# Shaping a nanobody against a DUF2218 protein

The target is a DUF2218 domain-containing protein from Rhizobiaceae, and the sequence shown may be just one domain of it.

Target sequence: MYKHIAEAFVAVAHAQRVTENICARVQDFCQSTVSVDPDRLLDFGDGRVIIRPVDEGLLVHVSAEHLVIFYGIRALLEGSLIKYLPRAEGAIEWLPADRAPFRAINRHVADDGAGKAKCP

The binder is a nanobody of 116 residues, beginning as: EVQLVESGGGQVETGGSLRLSCQASGSTSSILVMAWFRQRPGKEREFVATIVVRYGYATYGSSVKGRFTISRDNAKSTVYLQMNSLKPEDTAVYYCYAIGLSGFSWGQGTQVTVSS

Predicted starting complex, target first:
């Protein structure tokens, strides 16, 4: 049972390629990796990452049984993503989330962008 | 297995500094993440800092951010916690923790006491 769950949206260009680069960098930390299009699933044993590339960047879901794994995975992702961020001041903003991936972050992103991003 | 030995604890006045060390031995090449936790009197263990050993990426608990720095020396299989601007509420037993592909380990802890 995952006690610690957080999600983030990371604005990056070329999200698909960034996802592949992140996966290659972190695969040695993983017990397994699986692609379930469009998602990349990274299994760390007592923790899991799901990365969903979208047009505007990456949706990232982190879940873990233990705090040290939870923060370790977040540090690994933040450090691996820093060179793709437009400015170094941009820490990744993690939001509390549910076990259902991207339900909470999609609601948050939709609220922030409602009425602006719509174009018929 | 991985064995962890902490050192560097002691007594210091408010505003002072201490540096904790945690040396790992055994199957150290399998370690992915090392961390510091602390247990304050009457409280549960709480997260202090973590470091991704291979890359040195670090994250901090909100109560220590800006005052504590975690670092590593991979050649010595050692992680450090530099504690600056210490406060009485930093008084605790500090525990080193390591986790990797072969499992996890805790150290036995080192006492830090910050006096008024």
């Amino acid at each position: 049972m995952y006690k610690h769950i957080a999600e983030a949206f990371v604005a990056v260009a070329h999200a698909q390629r960034v996802t592949e680069n992140i996966c290659a960098r972190v695969q040695d930390f993983c017990q397994s990796t699986v692609s379930v299009d469009p998602d990349r699933l990274l299994d760390f044993g007592d923790g899991r990452v799901i990365i969903r590339p979208v047009d505007e960047g990456l949706l990232v879901h982190v879940s873990a049984e233990h705090l040290v794994i939870f923060y370790g995975i977040r540090a690994l992702l933040e450090g691996s993503l820093i060179k793709y961020l437009p400015r170094a001041e941009g820490a990744i903003e993690w939001l509390p989330a549910d076990r259902a991936p991207f339900r909470a972050i999609n609601r948050h992103v939709a609220d922030d962008g409602a009425g602006k991003a719509k174009c018929p | 297995e991985v064995q962890l030995v902490e050192s560097g604890g002691g007594q210091v006045e408010t505003g002072g500094s201490l540096r904790l060390s945690c040396q790992a031995s055994g199957s150290t090449s399998s370690i992915l993440v090392m961390a510091w936790f602390r247990q304050r009197p009457g409280k549960e263990r709480e997260f202090v800092a973590t470091i991704v050993v291979r890359y040195g990426y670090a994250t901090y608990g909100s109560s220590v951010k800006g005052r504590f720095t975690i670092s590593r020396d991979n050649a010595k299989s050692t992680v450090y916690l530099q504690m600056n601007s210490l406060k009485p509420e930093d008084t605790a037993v500090y525990y080193c923790y390591a986790i990797g592909l072969s499992g996890f380990s805790w150290g036995q802890g080192t006492q830090v006491t910050v006096s008024s």

The site is mostly helical, taking in target residues R25 to F29 and L67 to I82, along with D46 in a loop. Numbering runs sequentially along each chain rather than following an antibody scheme. All structures and changes in binding described here are computed, not measured.

Each step is compared with the parent, the best design so far. Substitutions always refer to the binder, whose three binding loops are CDR1, CDR2 and CDR3.

## Across the three binding loops

Does L32S+Y55R, in CDR1 and CDR2, undermine the starting design? That design has no reliable placement on the target, so neither old residue has known partners. Yes, binding is predicted to suffer. The variant is equally hard to place, leaving no contacts to explain why.

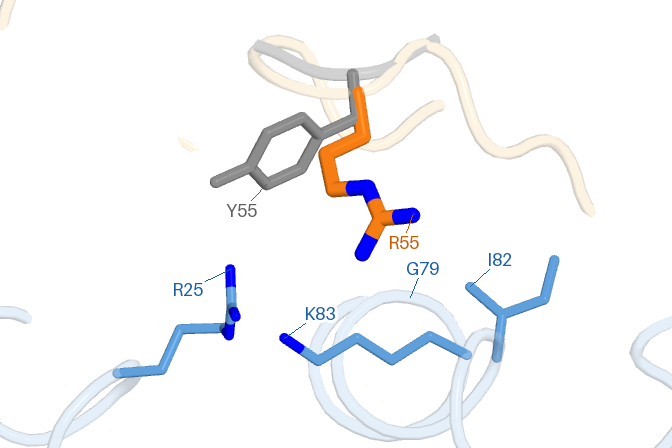
Y55R near target R25, G79, I82 and K83, with the old binder overlaid on the new pose, the old side chain gray, the new one orange and target residues blue. In every panel, a dashed line is a polar contact in that particular model; some don't hold up in repeat predictions, and the text doesn't count them.

Can I order V33E+L101Y, replacing aliphatic residues of unknown role in CDR1 and CDR3, without worrying about losing binding? No, predicted binding drops. The new charge and ring find no dependable partners.

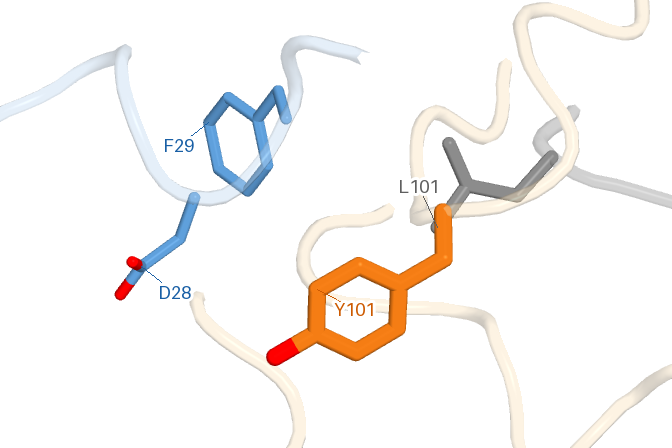
L101Y with target D28 and F29.

Can V52T+R54A, which alters two CDR2 residues with no established contacts, be regarded as beneficial? No, it is computed to be detrimental. Adding a hydroxyl and removing a charge leaves the pose unresolved and the cause unclear.

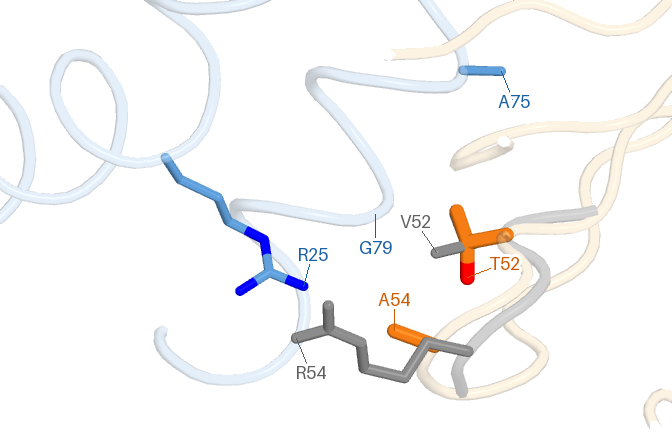
V52T+R54A near target R25, A75 and G79, with the old binder overlaid on the new pose.

Does Y57R+L101Q, making two unplaced residues in CDR2 and CDR3 more polar, weaken or strengthen the association? It weakens it in the model. Losing nonpolar surface could matter, but no trustworthy pose shows this.

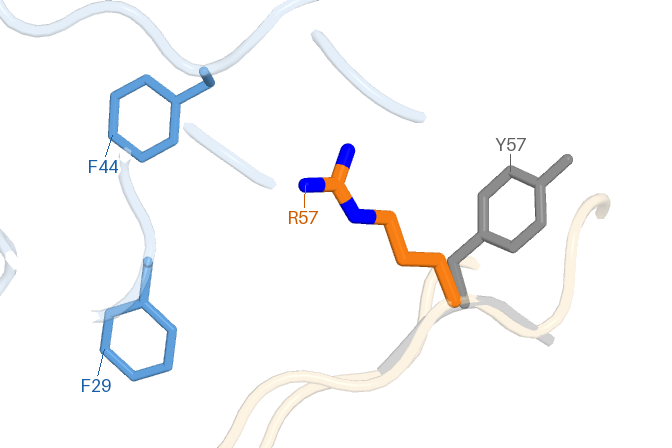
Y57R near target F29 and F44, with the old binder overlaid on the new pose.

Does Y57N+A58V, at CDR2 neighbors whose partners are unknown, undermine the parent? Yes, the prediction worsens. This is another setback involving Y57, though the uncertain placement offers no explanation.

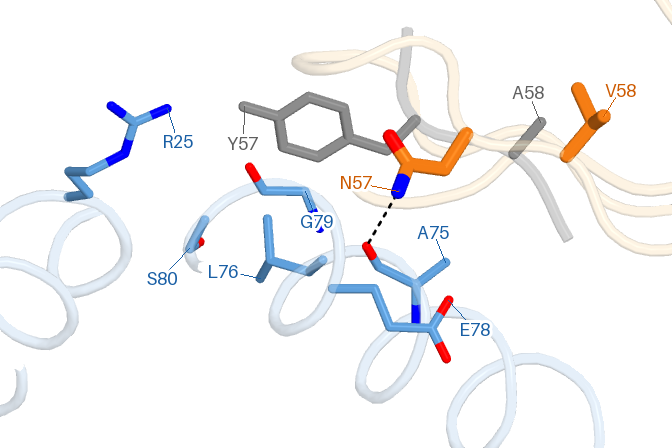
Y57N+A58V with target R25, A75, L76, E78, G79 and S80.

Can I order L32I+A35Y+T50Q+V52M without risking binding? These CDR1 and CDR2 positions have no assigned contacts either. No, binding is expected to fall. The set adds considerable bulk without settling the pose, and no single substitution can be blamed.

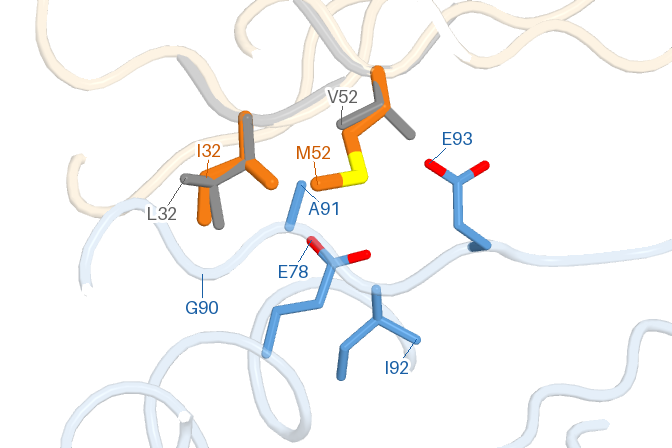
V52M and L32I near target E78, G90, A91, I92 and E93, with the old binder overlaid on the new pose.

Is Y55R+L101F, replacing a CDR2 ring and a CDR3 leucine of undetermined role, beneficial? No, it is predicted to be detrimental. Both variants carrying R55 have fared poorly, but neither isolates it or docks convincingly.

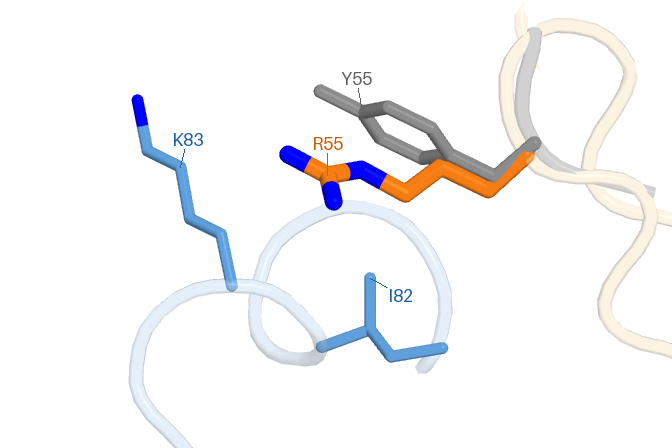
Y55R near target I82 and K83, with the old binder overlaid on the new pose.

Does Y55W+I99K, changing CDR2 and CDR3 residues with no known partners, weaken or strengthen the association? It strengthens the predicted association, and a credible pose emerges. W55 lies against target R25, V26, F29, L76, G79 and S80, while K99 touches I69 and forms a salt bridge with D46.

Tryptophan's broad ring plausibly suits this patch because it can cover nonpolar side chains and approach the backbone at a glycine. The substitutions share the credit, and both enter the parent.

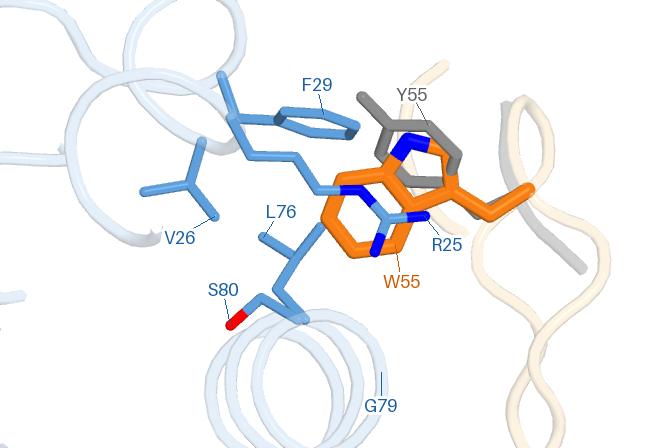
Y55W with target R25, V26, F29, L76, G79 and S80.

## Around target F29, V68 and G72

Does L32R+R54E undermine what the parent does well? L32 in CDR1 rests on target F29, and R54 in CDR2 forms a salt bridge with D28. Yes, modelled binding declines. The pose becomes uncertain again, perhaps because E54 puts a negative charge near D28, although R32 may contribute.

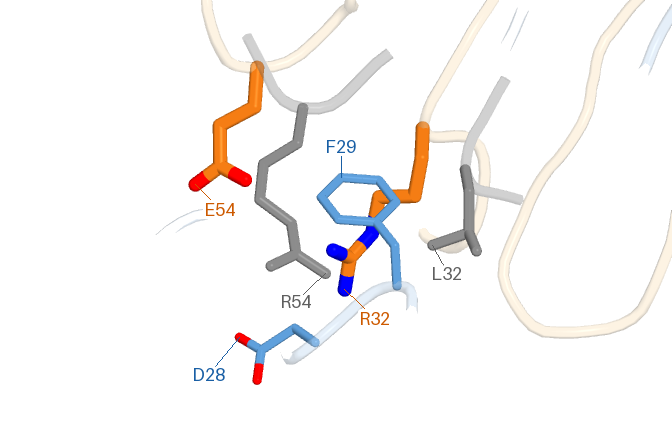
L32R+R54E with target D28 and F29.

Can I order V52A+Y97F without worrying about binding? V52 in CDR2 meets target A75 and L76, and Y97 in CDR3 meets V68. No, binding is predicted to drop. No reliable pose survives. Alanine may leave a gap against the helix, or the tyrosine hydroxyl may matter.

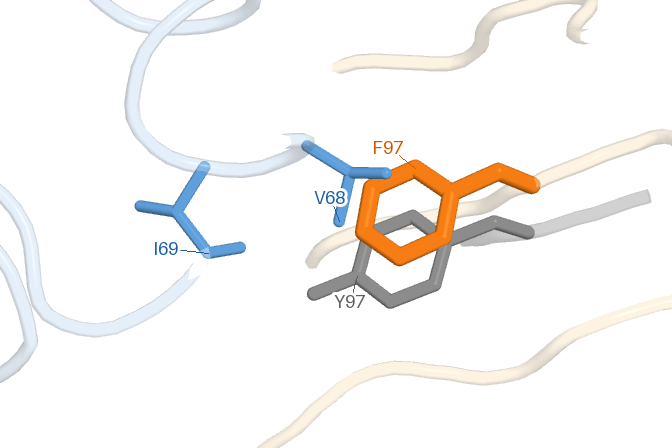
Y97F with target V68 and I69.

Can L32D+V33W be regarded as beneficial? In CDR1, L32 contacts target F29 and V33 sits over G72. Yes, the predicted benefit is large. D32 stays against F29, while W33 covers I69, G72 and L76 and hydrogen-bonds to the backbone of V68.

Glycine leaves a hollow on a helix surface, which tryptophan probably fills better than valine, though D32's share cannot be separated. The gain comes despite losing the K99 salt bridge to target D46 and the L101 contact with F29. Both substitutions are carried forward.

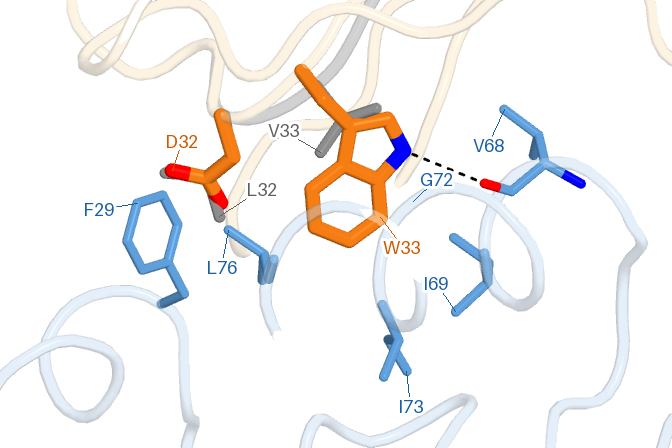
L32D+V33W with target F29, V68, I69, G72, I73 and L76.

## Along the helix through target A75 and E78

Does W33L+Y57T weaken or strengthen the association? W33 spans the surface around target G72, while Y57 in CDR2 lies along A75, E78 and G79 and hydrogen-bonds to E78. It greatly weakens the computed association. L33 reaches only G72 and T57 only G79, and both hydrogen bonds vanish. Smaller side chains seem unable to cover this shallow surface.

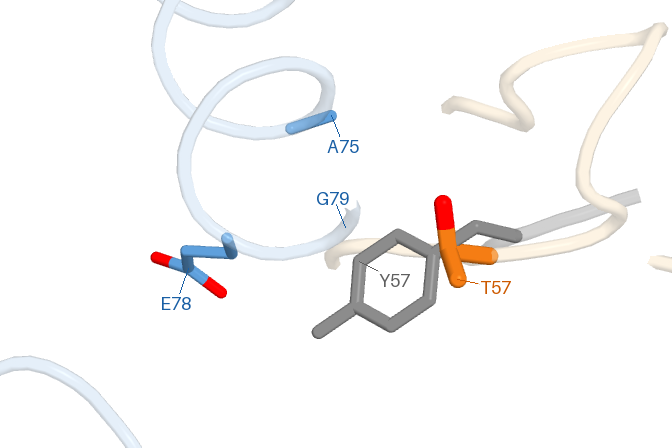
Y57T with target A75, E78 and G79.

Does D32Y+W33F+W55F+S102N undermine the parent? D32 touches target F29, the tryptophans cover their patches around G72 and G79, and S102 in CDR3 has no lasting partner. Yes, predicted binding falls.

Y32 keeps F29, and N102 remains free. F33 meets F29, G72 and I73 but lacks the backbone hydrogen bond, while F55 loses G79 and S80. Binder Y57 trades E78 for a hydrogen bond to R25 and contact with L76, and binder T50 settles against Y71. The shifts suggest that smaller rings seat the nanobody differently, though no substitution is isolated.

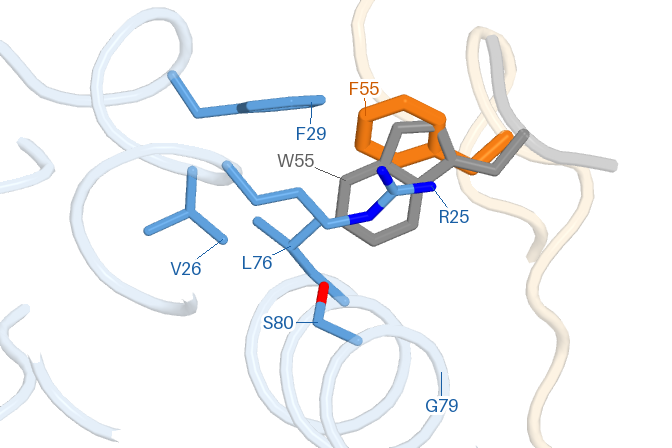
W55F with target R25, V26, F29, L76, G79 and S80.

Can I order Y57S+F104W without risking binding? Y57 holds target E78 and its neighbors, and F104 in CDR3 leans on H66, V68 and I69. No, binding is expected to drop sharply. S57 merely grazes A75 and G79, and W104 keeps only H66. Serine is probably too short, and the larger ring at 104 brings no extra coverage.

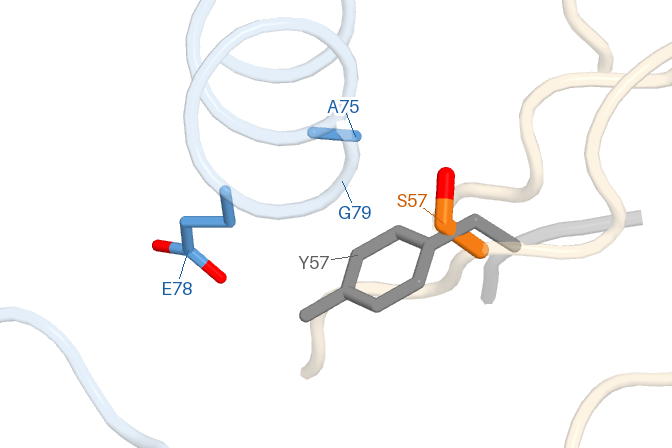
Y57S with target A75, E78 and G79.

Is Y57L+T59I beneficial, given that Y57 bonds to target E78 and both CDR2 residues touch A75? No, it is strongly detrimental in the prediction. I59 retains A75, but L57 meets only G79. Nonpolar bulk apparently cannot replace a flat ring tipped with a hydroxyl.

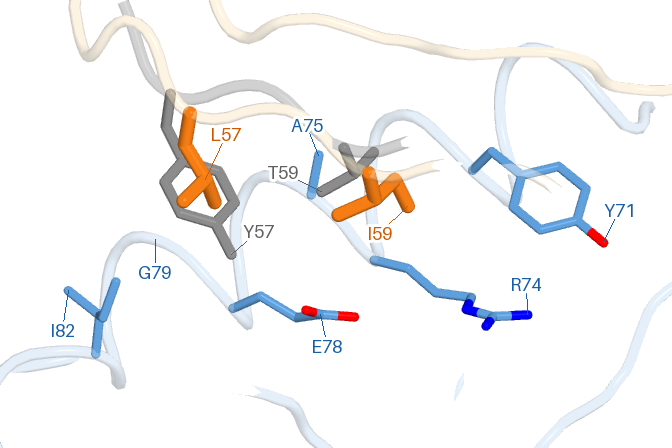
Y57L+T59I with target Y71, R74, A75, E78, G79 and I82.

Does T50S+Y57R+Y97L+L101M weaken or strengthen the association? T50 brushes target Y71, G72 and A75, Y57 lies across A75, E78 and G79, Y97 meets V68, and L101 has no steady partner. It weakens modelled binding severely, and the pose is no longer dependable. Arginine could in principle pair with E78, but removing two contacting tyrosines probably costs too much.

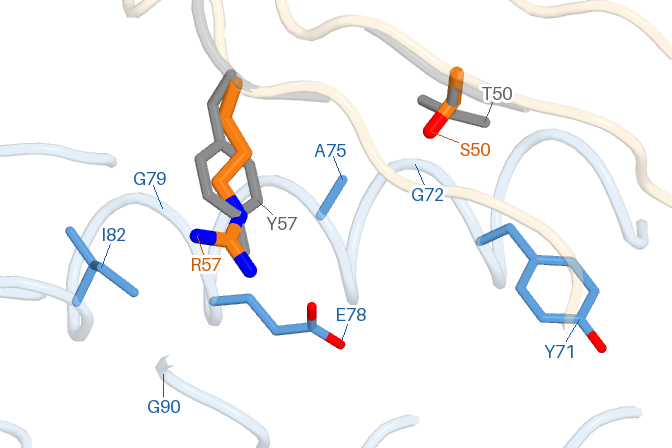
Y57R and T50S near target Y71, G72, A75, E78, G79, I82 and G90, with the variant overlaid on the earlier design's pose.

## The rim near target D28 and D46

Does R54N+L101K+S102N+F104G undermine the parent? R54 pairs with target D28 and touches F29, F104 contacts H66, V68 and I69, and L101 and S102 have no steady partners. No, it builds on the parent, improving predicted binding.

N54, N102 and G104 make no persistent contacts, K101 only skims D28, and binder W33 gains side-on contact with V68. Removing F104 might let W33 settle, but the contacts do not fully explain the gain. All four substitutions are kept.

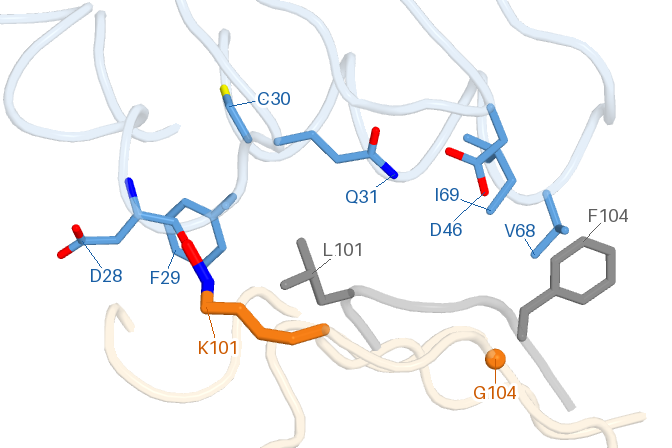
F104G and L101K with target D28, F29, C30, Q31, D46, V68 and I69.

Can I order K99R+K101E without worrying about binding? In CDR3, K99 rests on target I69 and K101 lightly touches D28. Yes, binding is predicted to hold steady. R99 forms a salt bridge with D46 in place of the I69 contact, and E101 has no steady partner. The changes may offset each other or matter little, and the parent stays.

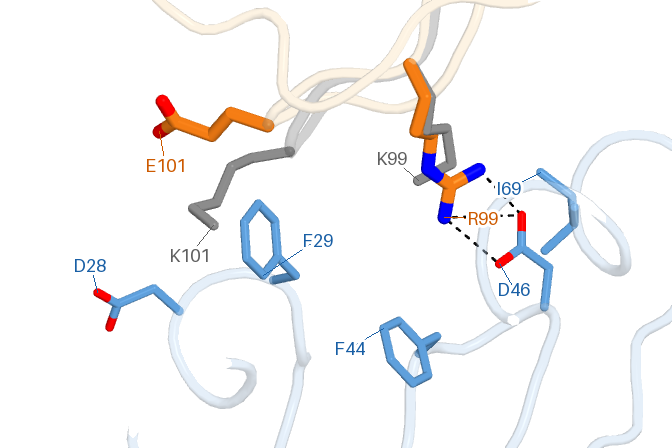
K99R+K101E with target D28, F29, F44, D46 and I69.

## The whole interface

The best design carries L32D+V33W+R54N+Y55W+I99K+L101K+S102N+F104G. It has a confidently modelled interface and is predicted to bind far better than the start.

Its sequence: EVQLVESGGGQVETGGSLRLSCQASGSTSSIDWMAWFRQRPGKEREFVATIVVNWGYATYGSSVKGRFTISRDNAKSTVYLQMNSLKPEDTAVYYCYAKGKNGGSWGQGTQVTVSS

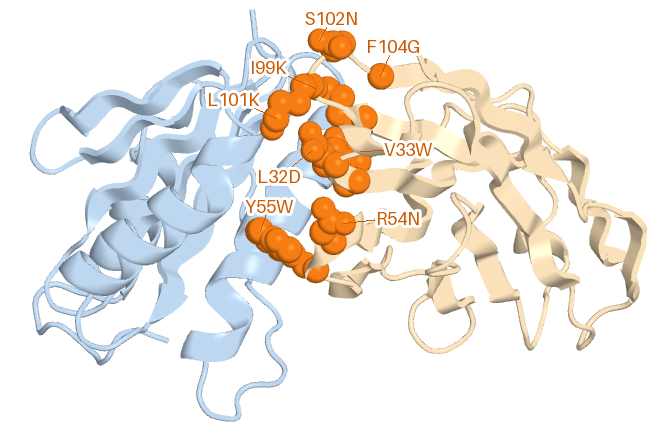
The whole final complex, with the target pale blue, the binder pale orange and side chains that differ from the start shown as orange spheres.

The predictions favor broad aromatic side chains laid over the target's helices. Binder W33 covers V68, I69, G72 and L76, and W55 covers R25, F29, L76, G79 and S80. Y57 supplies a ring over A75 and G79 and a hydrogen bond to E78. Every variant replacing Y57 fares worse, although each also carries other substitutions.

Around this core, the favored design keeps compact side chains at binder T50, V52 and T59 against target A75, with T59 also bonding to E78. Binder Y97 and framework F37 and W106 gather around V68, framework F47 meets Y71, K99 lies on I69, and D32 touches F29.

The predictions argue against smaller replacements at binder positions 33, 55 and 57 and, more tentatively, against trimming V52 or making position 54 acidic. Salt bridges to target D28 and D46 appear dispensable, so close aromatic packing is the feature to preserve.